# Fitting a minibinder to a transposase DDE domain

The starting design is a 94-residue minibinder that lays two helices across the strands of its target, a transposase DDE domain from Betaproteobacteria. All structures and outcomes here are computed predictions, untested by experiment.

Target sequence: MWFGWTLTLHLLVDSTGIKMLGEGEWKTKKHGAEYRWQWRKVHLGIDAETLQIRAIEVTDNRQGDAQMLPSLLTQIPADEPIGCVSGDGAFDTKTCHEAIAARGAIGCIPTRKNARPWKGNSLGVLARNEILRATKRLGRAIWKRWSG

Starting design: HSSKMKILRALLKLIRLLFESDGKESEEVLEFFVDLVKIANKNGLELQAEDLVDIFIAVMSNGKNIYIEFENKNGKKILRIYTDDGKIVYELEN

This is the structural model for those sequences.
Amino acid sequence: MWFGWTLTLHLLVDSTGIKMLGEGEWKTKKHGAEYRWQWRKVHLGIDAETLQIRAIEVTDNRQGDAQMLPSLLTQIPADEPIGCVSGDGAFDTKTCHEAIAARGAIGCIPTRKNARPWKGNSLGVLARNEILRATKRLGRAIWKRWSG
Amino acid sequence: HSSKMKILRALLKLIRLLFESDGKESEEVLEFFVDLVKIANKNGLELQAEDLVDIFIAVMSNGKNIYIEFENKNGKKILRIYTDDGKIVYELEN
């Protein structure tokens, strides 16, 4: 018996904001003597099967979760196949779908409730529009269950 | 998939709780853990979520002058974290 699927990574990605105290604004005449609240984001990619932490980045709060997906993917060796990349709907962006498709992976990313097909024929656009088509055929609840 | 995403979100919540604090020390510790994960992955040492928690406890219990050593010896991959005076405060082999 042959196994065609046994060695491909399923990467789960998400991010969280962390409120940290850092050097900040103080009184009008004095600077640098007090800490102020600053936001950082931690962006994480884990192996869905083993729960190994495969990718991590820290950014300021100006970086969107979706914008960091390409950077997380670069932490997975280029010669390691990725079967699936899963994230929440914040990752339903052209940048994310193009990055996932460029790695030869399937994007397990839900579309927004009133999402419409994207125009174009790049790999990311085609992959995302297939998700939308499958979601309409199966219904959103079923799609989310099956894509997991 | 849904339960696995819940696990990822719980891990992120744990990271947030561990690293939200007053002061510059928390940011430096966060950057240390980012570097640690990257070094471990580059060298093929598998870090699980539980390992991150254990490392955090060891690091926070021993203050500020710590170093990472990674060794690949005879097929054994060993991560050590130690202080300036040579005290090993955490070790993982796999």

On binder helix 1, Leu8 nestles among target Leu12, Val13, Asp14, Leu44 and Ile46, while Arg9 forms a salt bridge with target Asp14. On helix 2, Leu30, Val34 and Val37 cover a hydrophobic stretch, and Glu27 and Lys38 pair with target Arg40 and Glu57. Binder Asn41 and the following loop meet target residues 52 to 54.

## Round 1: Val37Met/Asn41Trp

Following Val37Met/Asn41Trp, the complex shows severely impaired predicted binding. Binder Val37 originally rests on target Ile53 and Ile56, and Asn41 hydrogen-bonds to target Gln52 and the backbone of Ile53 and Arg54. The variant cannot be placed reliably. Crowding is plausible, but neither mutation can be singled out.

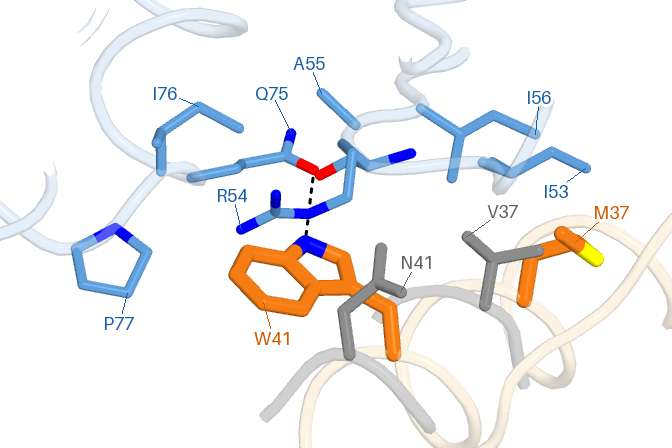
Val37Met/Asn41Trp near target Ile53, Arg54, Ile56 and Gln75, with old side chains gray, new ones orange and target residues blue. Throughout, dashed lines are the polar contacts of just the one model drawn; only those that persist from model to model count as bonds in the text.

## Round 2: Val37Ala/Ala49Arg

Swapped into the current lead, still the starting design, Val37Ala/Ala49Arg greatly impairs modelled binding. Alanine shortens a hydrophobic contact, while arginine puts a long, charged group where Ala49 grazes target Leu51 and Ile53. Either could explain why no dependable binding arrangement emerges.

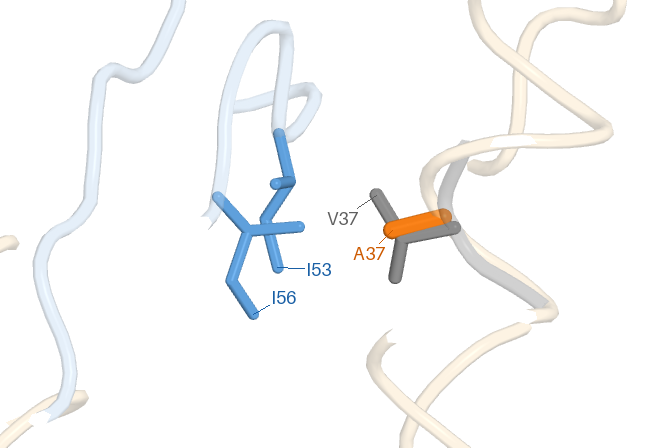
Val37Ala beside target Ile53 and Ile56.

## Round 3: Ser61Asp

The prediction is that Ser61Asp leaves binding essentially unchanged. Neither side chain at this helix 3 position makes lasting contact with the target, so the added charge presumably has little to act on. Serine stays.

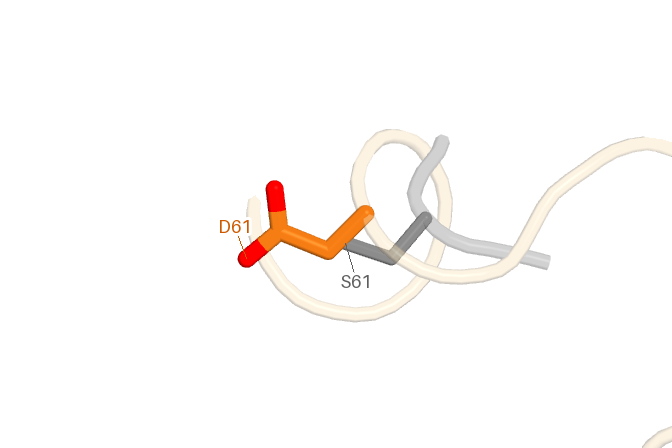
Ser61Asp, with no target residue close enough to draw.

## Round 4: Leu12Met/Leu47Phe

Following Leu12Met/Leu47Phe, predicted binding is weaker. Methionine keeps leucine's contacts with target Asp14, Ser15, Thr16 and Leu44, and Phe47 keeps the backbone hydrogen bond to target Ile53. However, binder Arg9 loses its salt bridge and Arg16 leaves target Ile18, suggesting that helix 1 sits differently.

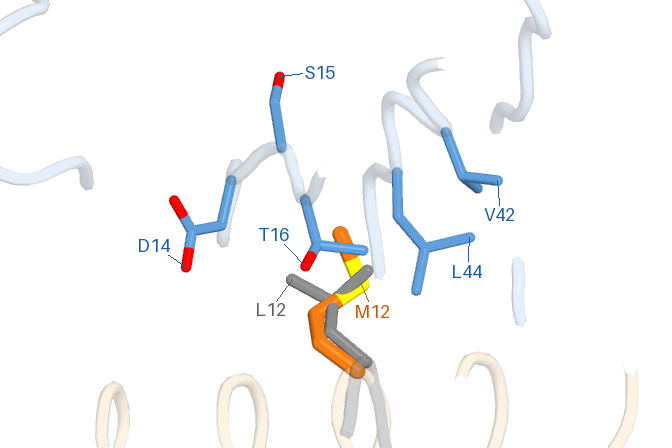
Binder Leu12Met against target Asp14, Ser15, Thr16 and Leu44.

## Round 5: Asn41Gly/Leu47Ile

Introduced into the current lead, Asn41Gly/Leu47Ile impairs computed binding. Ile47 preserves the backbone bond, but glycine gives up all of Asn41's contacts, and binder Val37 slips off target Ile53. An emptier interface at the end of helix 2 may be the cost.

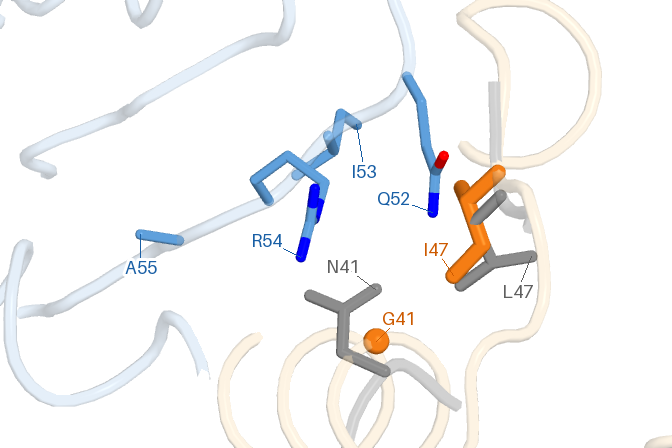
Asn41Gly/Leu47Ile beside target Gln52, Ile53 and Arg54.

## Round 6: His1Ser/Phe19Asp/Asn41Ile

The expectation is that His1Ser/Phe19Asp/Asn41Ile weakens binding drastically. In the lead, His1 touches target Ser147 and Gly148, Phe19 brushes target Ile18 and Met20, and Asn41 supplies hydrogen bonds. Aspartate may suit those greasy neighbours poorly, but with three mutations and no trustworthy structure, the cause stays open.

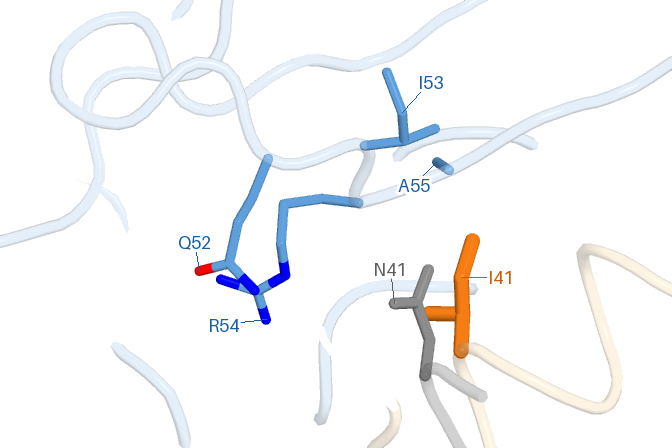
Asn41Ile beside target Gln52, Ile53 and Arg54.

## Round 7: Leu8Tyr

Following Leu8Tyr, modelled binding is far poorer. Leucine fits a largely hydrophobic patch around target Leu12, Leu44 and Ile46, whereas the tyrosine variant finds no convincing placement. Its rigid ring and polar hydroxyl are probably hard to accommodate.

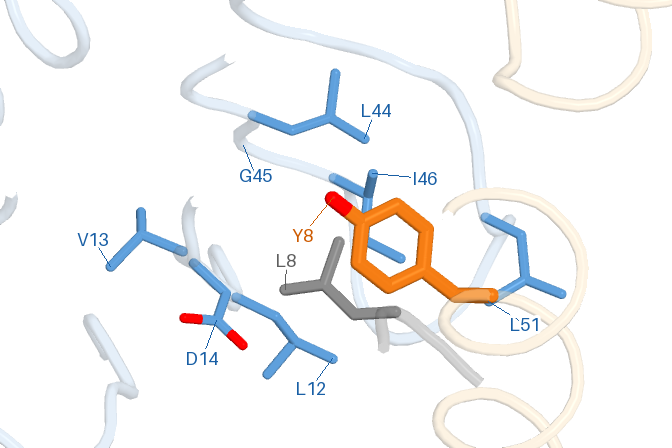
Leu8Tyr laid onto the earlier design's pose, among target Leu12, Asp14, Leu44 and Ile46.

## Round 8: Leu8Val

Swapped into the current lead, Leu8Val impairs predicted binding. Valine still reaches target Leu12 and Ile46, but no longer Val13, Asp14 or Leu44. Hydrophobicity alone seems insufficient: the side chain must also span the patch.

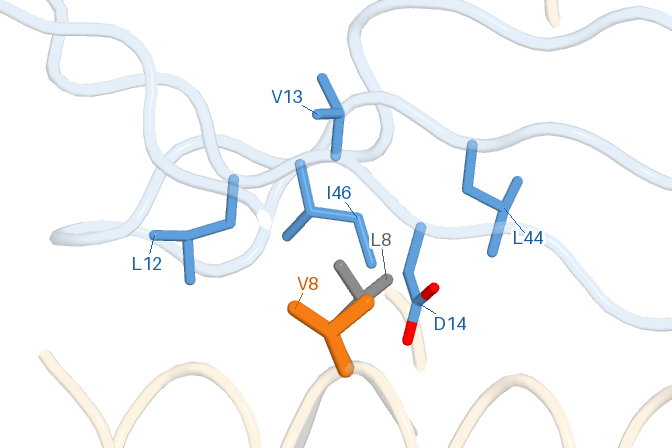
Leu8Val among target Leu12, Val13, Asp14, Leu44 and Ile46.

## Round 9: Lys4Leu

Lys4Leu is expected to leave binding about the same. It trades a hydrogen bond to the backbone of target Ala48 for hydrophobic contact with target Leu12. The two may roughly cancel, and the lead keeps lysine.

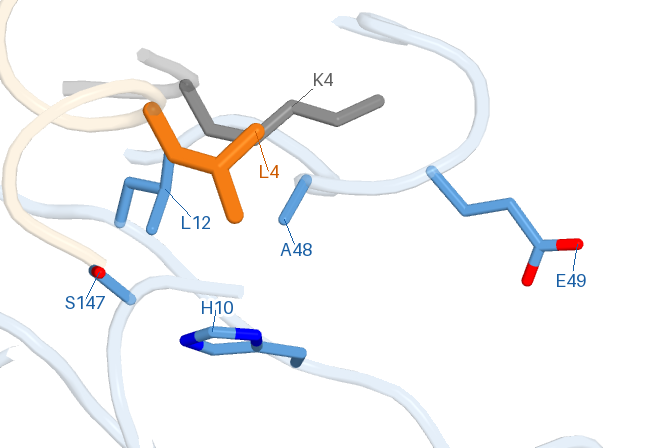
Lys4Leu near target Leu12 and Ala48.

## Round 10: Ala49Pro

Following Ala49Pro, the complex shows improved predicted binding. Where alanine only skims the target, proline settles against target Leu51, and neighbouring binder Gln48 gains a hydrogen bond to the backbone of target Thr50. Proline suits the start of a helix, so it may steady helix 3 while adding nonpolar contact. This becomes the current lead.

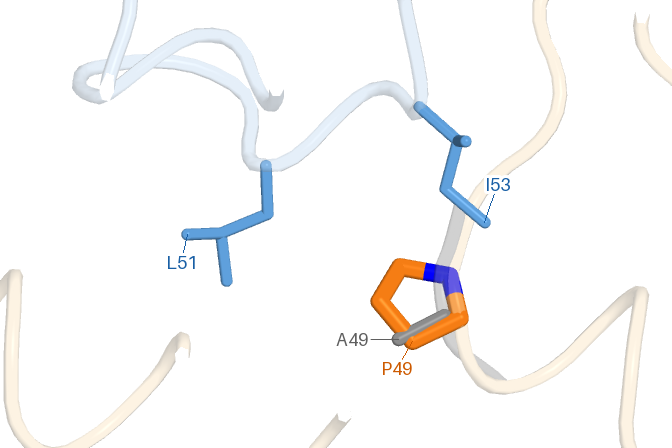
Ala49Pro beside target Leu51 and Ile53.

## Round 11: Leu8Arg

Placed in the new lead, Leu8Arg sharply impairs computed binding. Arginine forms a salt bridge with target Asp14, but binder Arg9 loses its own, and leucine's hydrophobic contacts vanish. The binder apparently sacrifices its packing merely to relocate a charge pair.

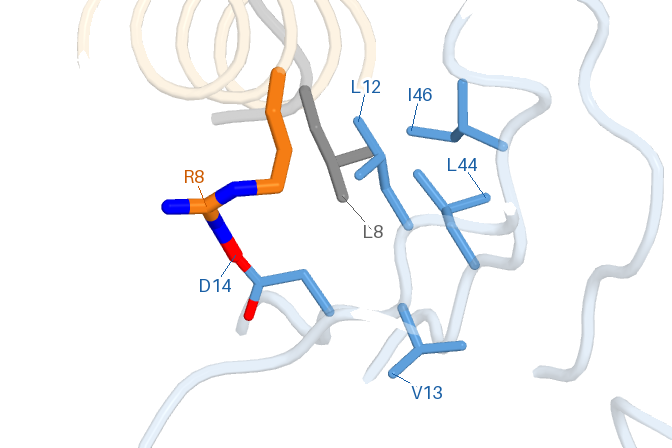
Leu8Arg near target Asp14, Leu44 and Ile46.

## Round 12: Leu8Phe/Lys24Arg/Ser26Lys

The prediction is that Leu8Phe/Lys24Arg/Ser26Lys greatly weakens binding. Phenylalanine touches the same residues as leucine, but binder Leu11 loses target Leu44. Arg24 drops lysine's contact with target Trp26, while position 26 remains marginal. The ring may wedge helix 1 outward, although its effect is not isolated.

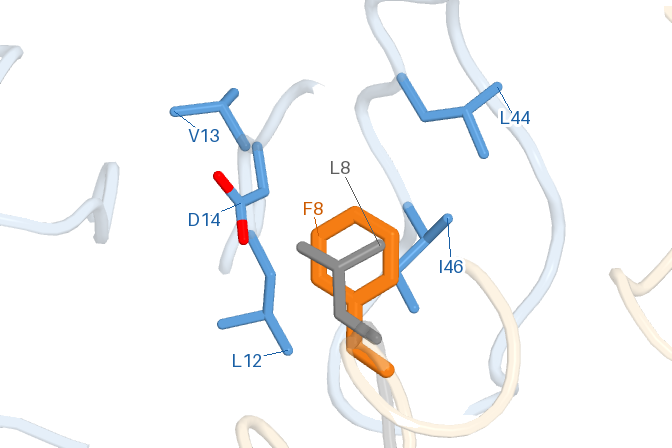
Leu8Phe among target Leu12, Leu44 and Ile46.

## Round 13: Glu25Tyr

Following Glu25Tyr, modelled binding is practically unchanged. Neither residue at this loop position engages the target consistently, so the aromatic ring seems to find no partner. Glutamate stays.

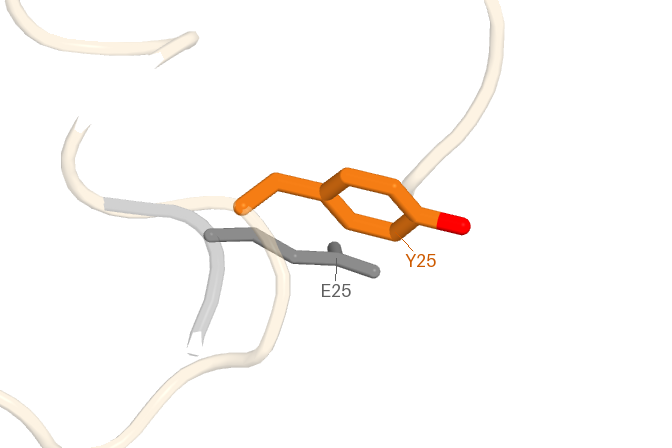
Glu25Tyr, with no target residue near enough to show.

## Round 14: Leu11Ile/Gln48Leu

Swapped into the current lead, Leu11Ile/Gln48Leu boosts predicted binding. Leu48 exchanges the hydrogen bond to target Thr50 for packing against target Gln52. Ile11 sits more loosely on target Leu44 than leucine does, while binder Met5 picks up target Gly87. Better loop packing could explain the gain, but the contributions cannot be separated. Both mutations are carried forward.

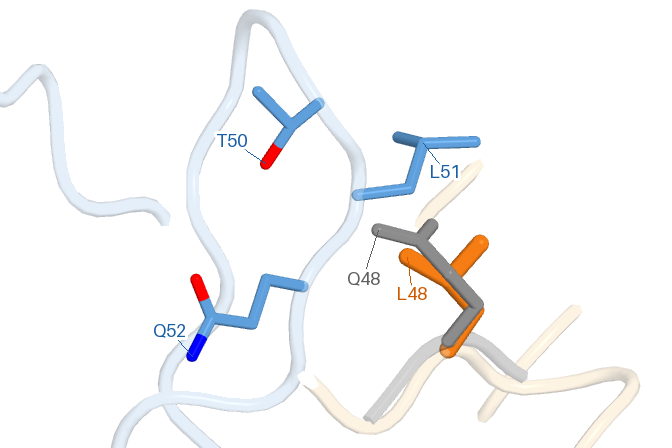
Gln48Leu beside target Thr50, Leu51 and Gln52.

## Round 15: Glu27Asp/Val34Ile

Glu27Asp/Val34Ile is expected to leave binding much as it is. Asp27 loses contact with target Met20 but retains the salt bridge to target Arg40, and Ile34 covers target Ile56 and Val58 just as valine does. These conservative mutations appear tolerated, though neither is kept.

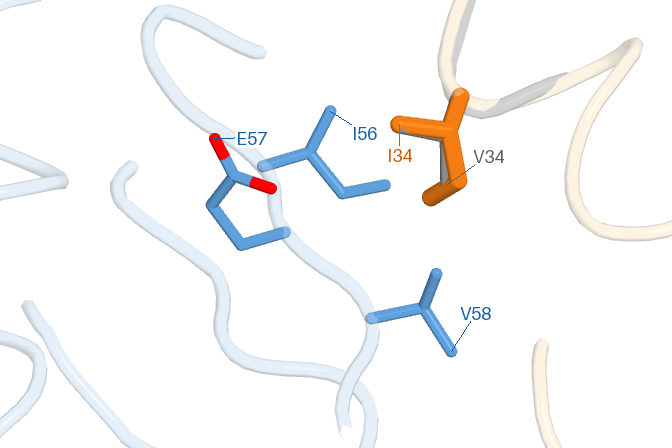
Val34Ile against target Ile56, Glu57 and Val58.

## Round 16: Ser2Ile/Glu27Lys/Asn41Gln

Following Ser2Ile/Glu27Lys/Asn41Gln, computed binding is impaired. Lys27 faces target Arg40 with a like charge in place of a salt bridge. Gln41 touches target Arg54 but lacks asparagine's hydrogen bonds, and position 2 has no stable contact either way. Repulsion and uncompensated bond loss may both contribute.

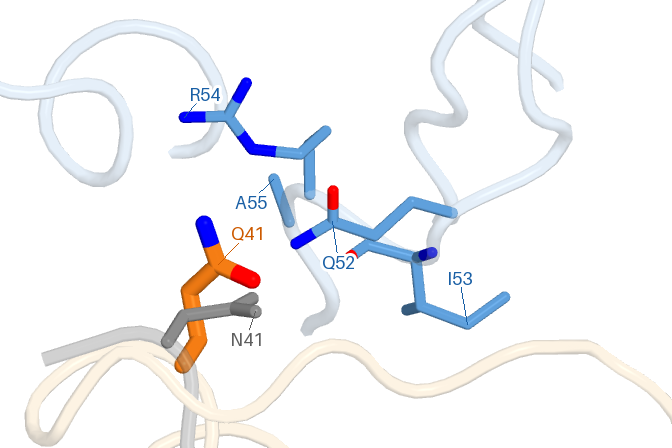
Asn41Gln beside target Gln52, Ile53 and Arg54.

## Round 17: Glu27Val/Asn41Ile/Glu46Lys

Introduced into the current lead, Glu27Val/Asn41Ile/Glu46Lys strengthens predicted binding. Val27 gives up the salt bridge but lies against target Met20, Gln38 and Arg40, and binder Leu30 gains target Ile18 and Arg40. Ile41 presses on target Ile53 and Arg54 without hydrogen bonds, and Lys46 keeps glutamate's contact with target Gln52.

Broader packing plausibly outweighs the lost polar bonds, and all three mutations are kept. Asn41Ile also appears in round 6, so that loss probably depends on the accompanying mutations or the earlier background.

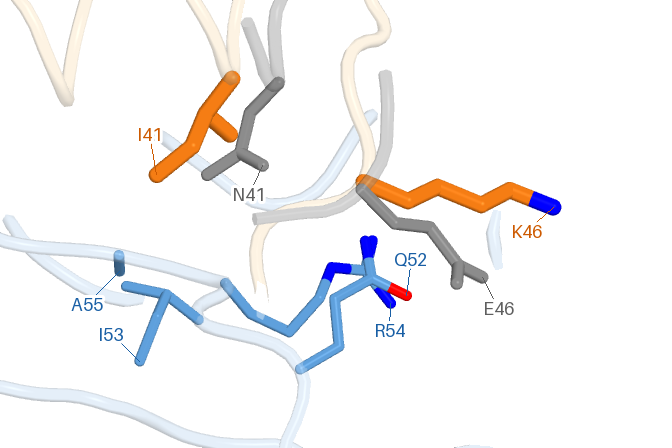
Asn41Ile/Glu46Lys beside target Gln52, Ile53 and Arg54.

## What this target wants from a binder

The best design overall carries Leu11Ile/Glu27Val/Asn41Ile/Glu46Lys/Gln48Leu/Ala49Pro. It is predicted to bind far better than the start, with a confidently modelled interface.

Final design: HSSKMKILRAILKLIRLLFESDGKESVEVLEFFVDLVKIAIKNGLKLLPEDLVDIFIAVMSNGKNIYIEFENKNGKKILRIYTDDGKIVYELEN

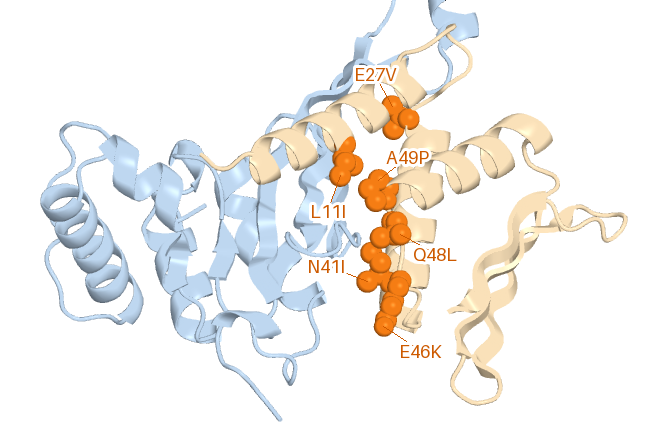
The final complex, with the target pale blue, the binder pale orange and side chains that differ from the start as orange spheres.

The predictions favor aliphatic side chains sized to lie against the target's strands. Binder position 8 is the clearest case: leucine outperforms shorter, aromatic and charged alternatives. Binder Met5, Ile11, Leu12, Leu30, Val34 and Val37 extend that surface, and both variants altering Val37 fare badly, though each has a second mutation. Binder Arg9, Glu31 and Lys38 supply complementary charges for target Asp14, Arg40 and Glu57.

Along target residues 51 to 54, the models favor binder Pro49 and retain the backbone hydrogen bond from position 47. Hydrophobic Val27, Ile41 and Leu48 are also favored, within the combinations tried. The predictions caution against a positive charge facing target Arg40 and against removing hydrogen bonds without adding packing, and they show little to gain at non-contacting positions such as 25 and 61.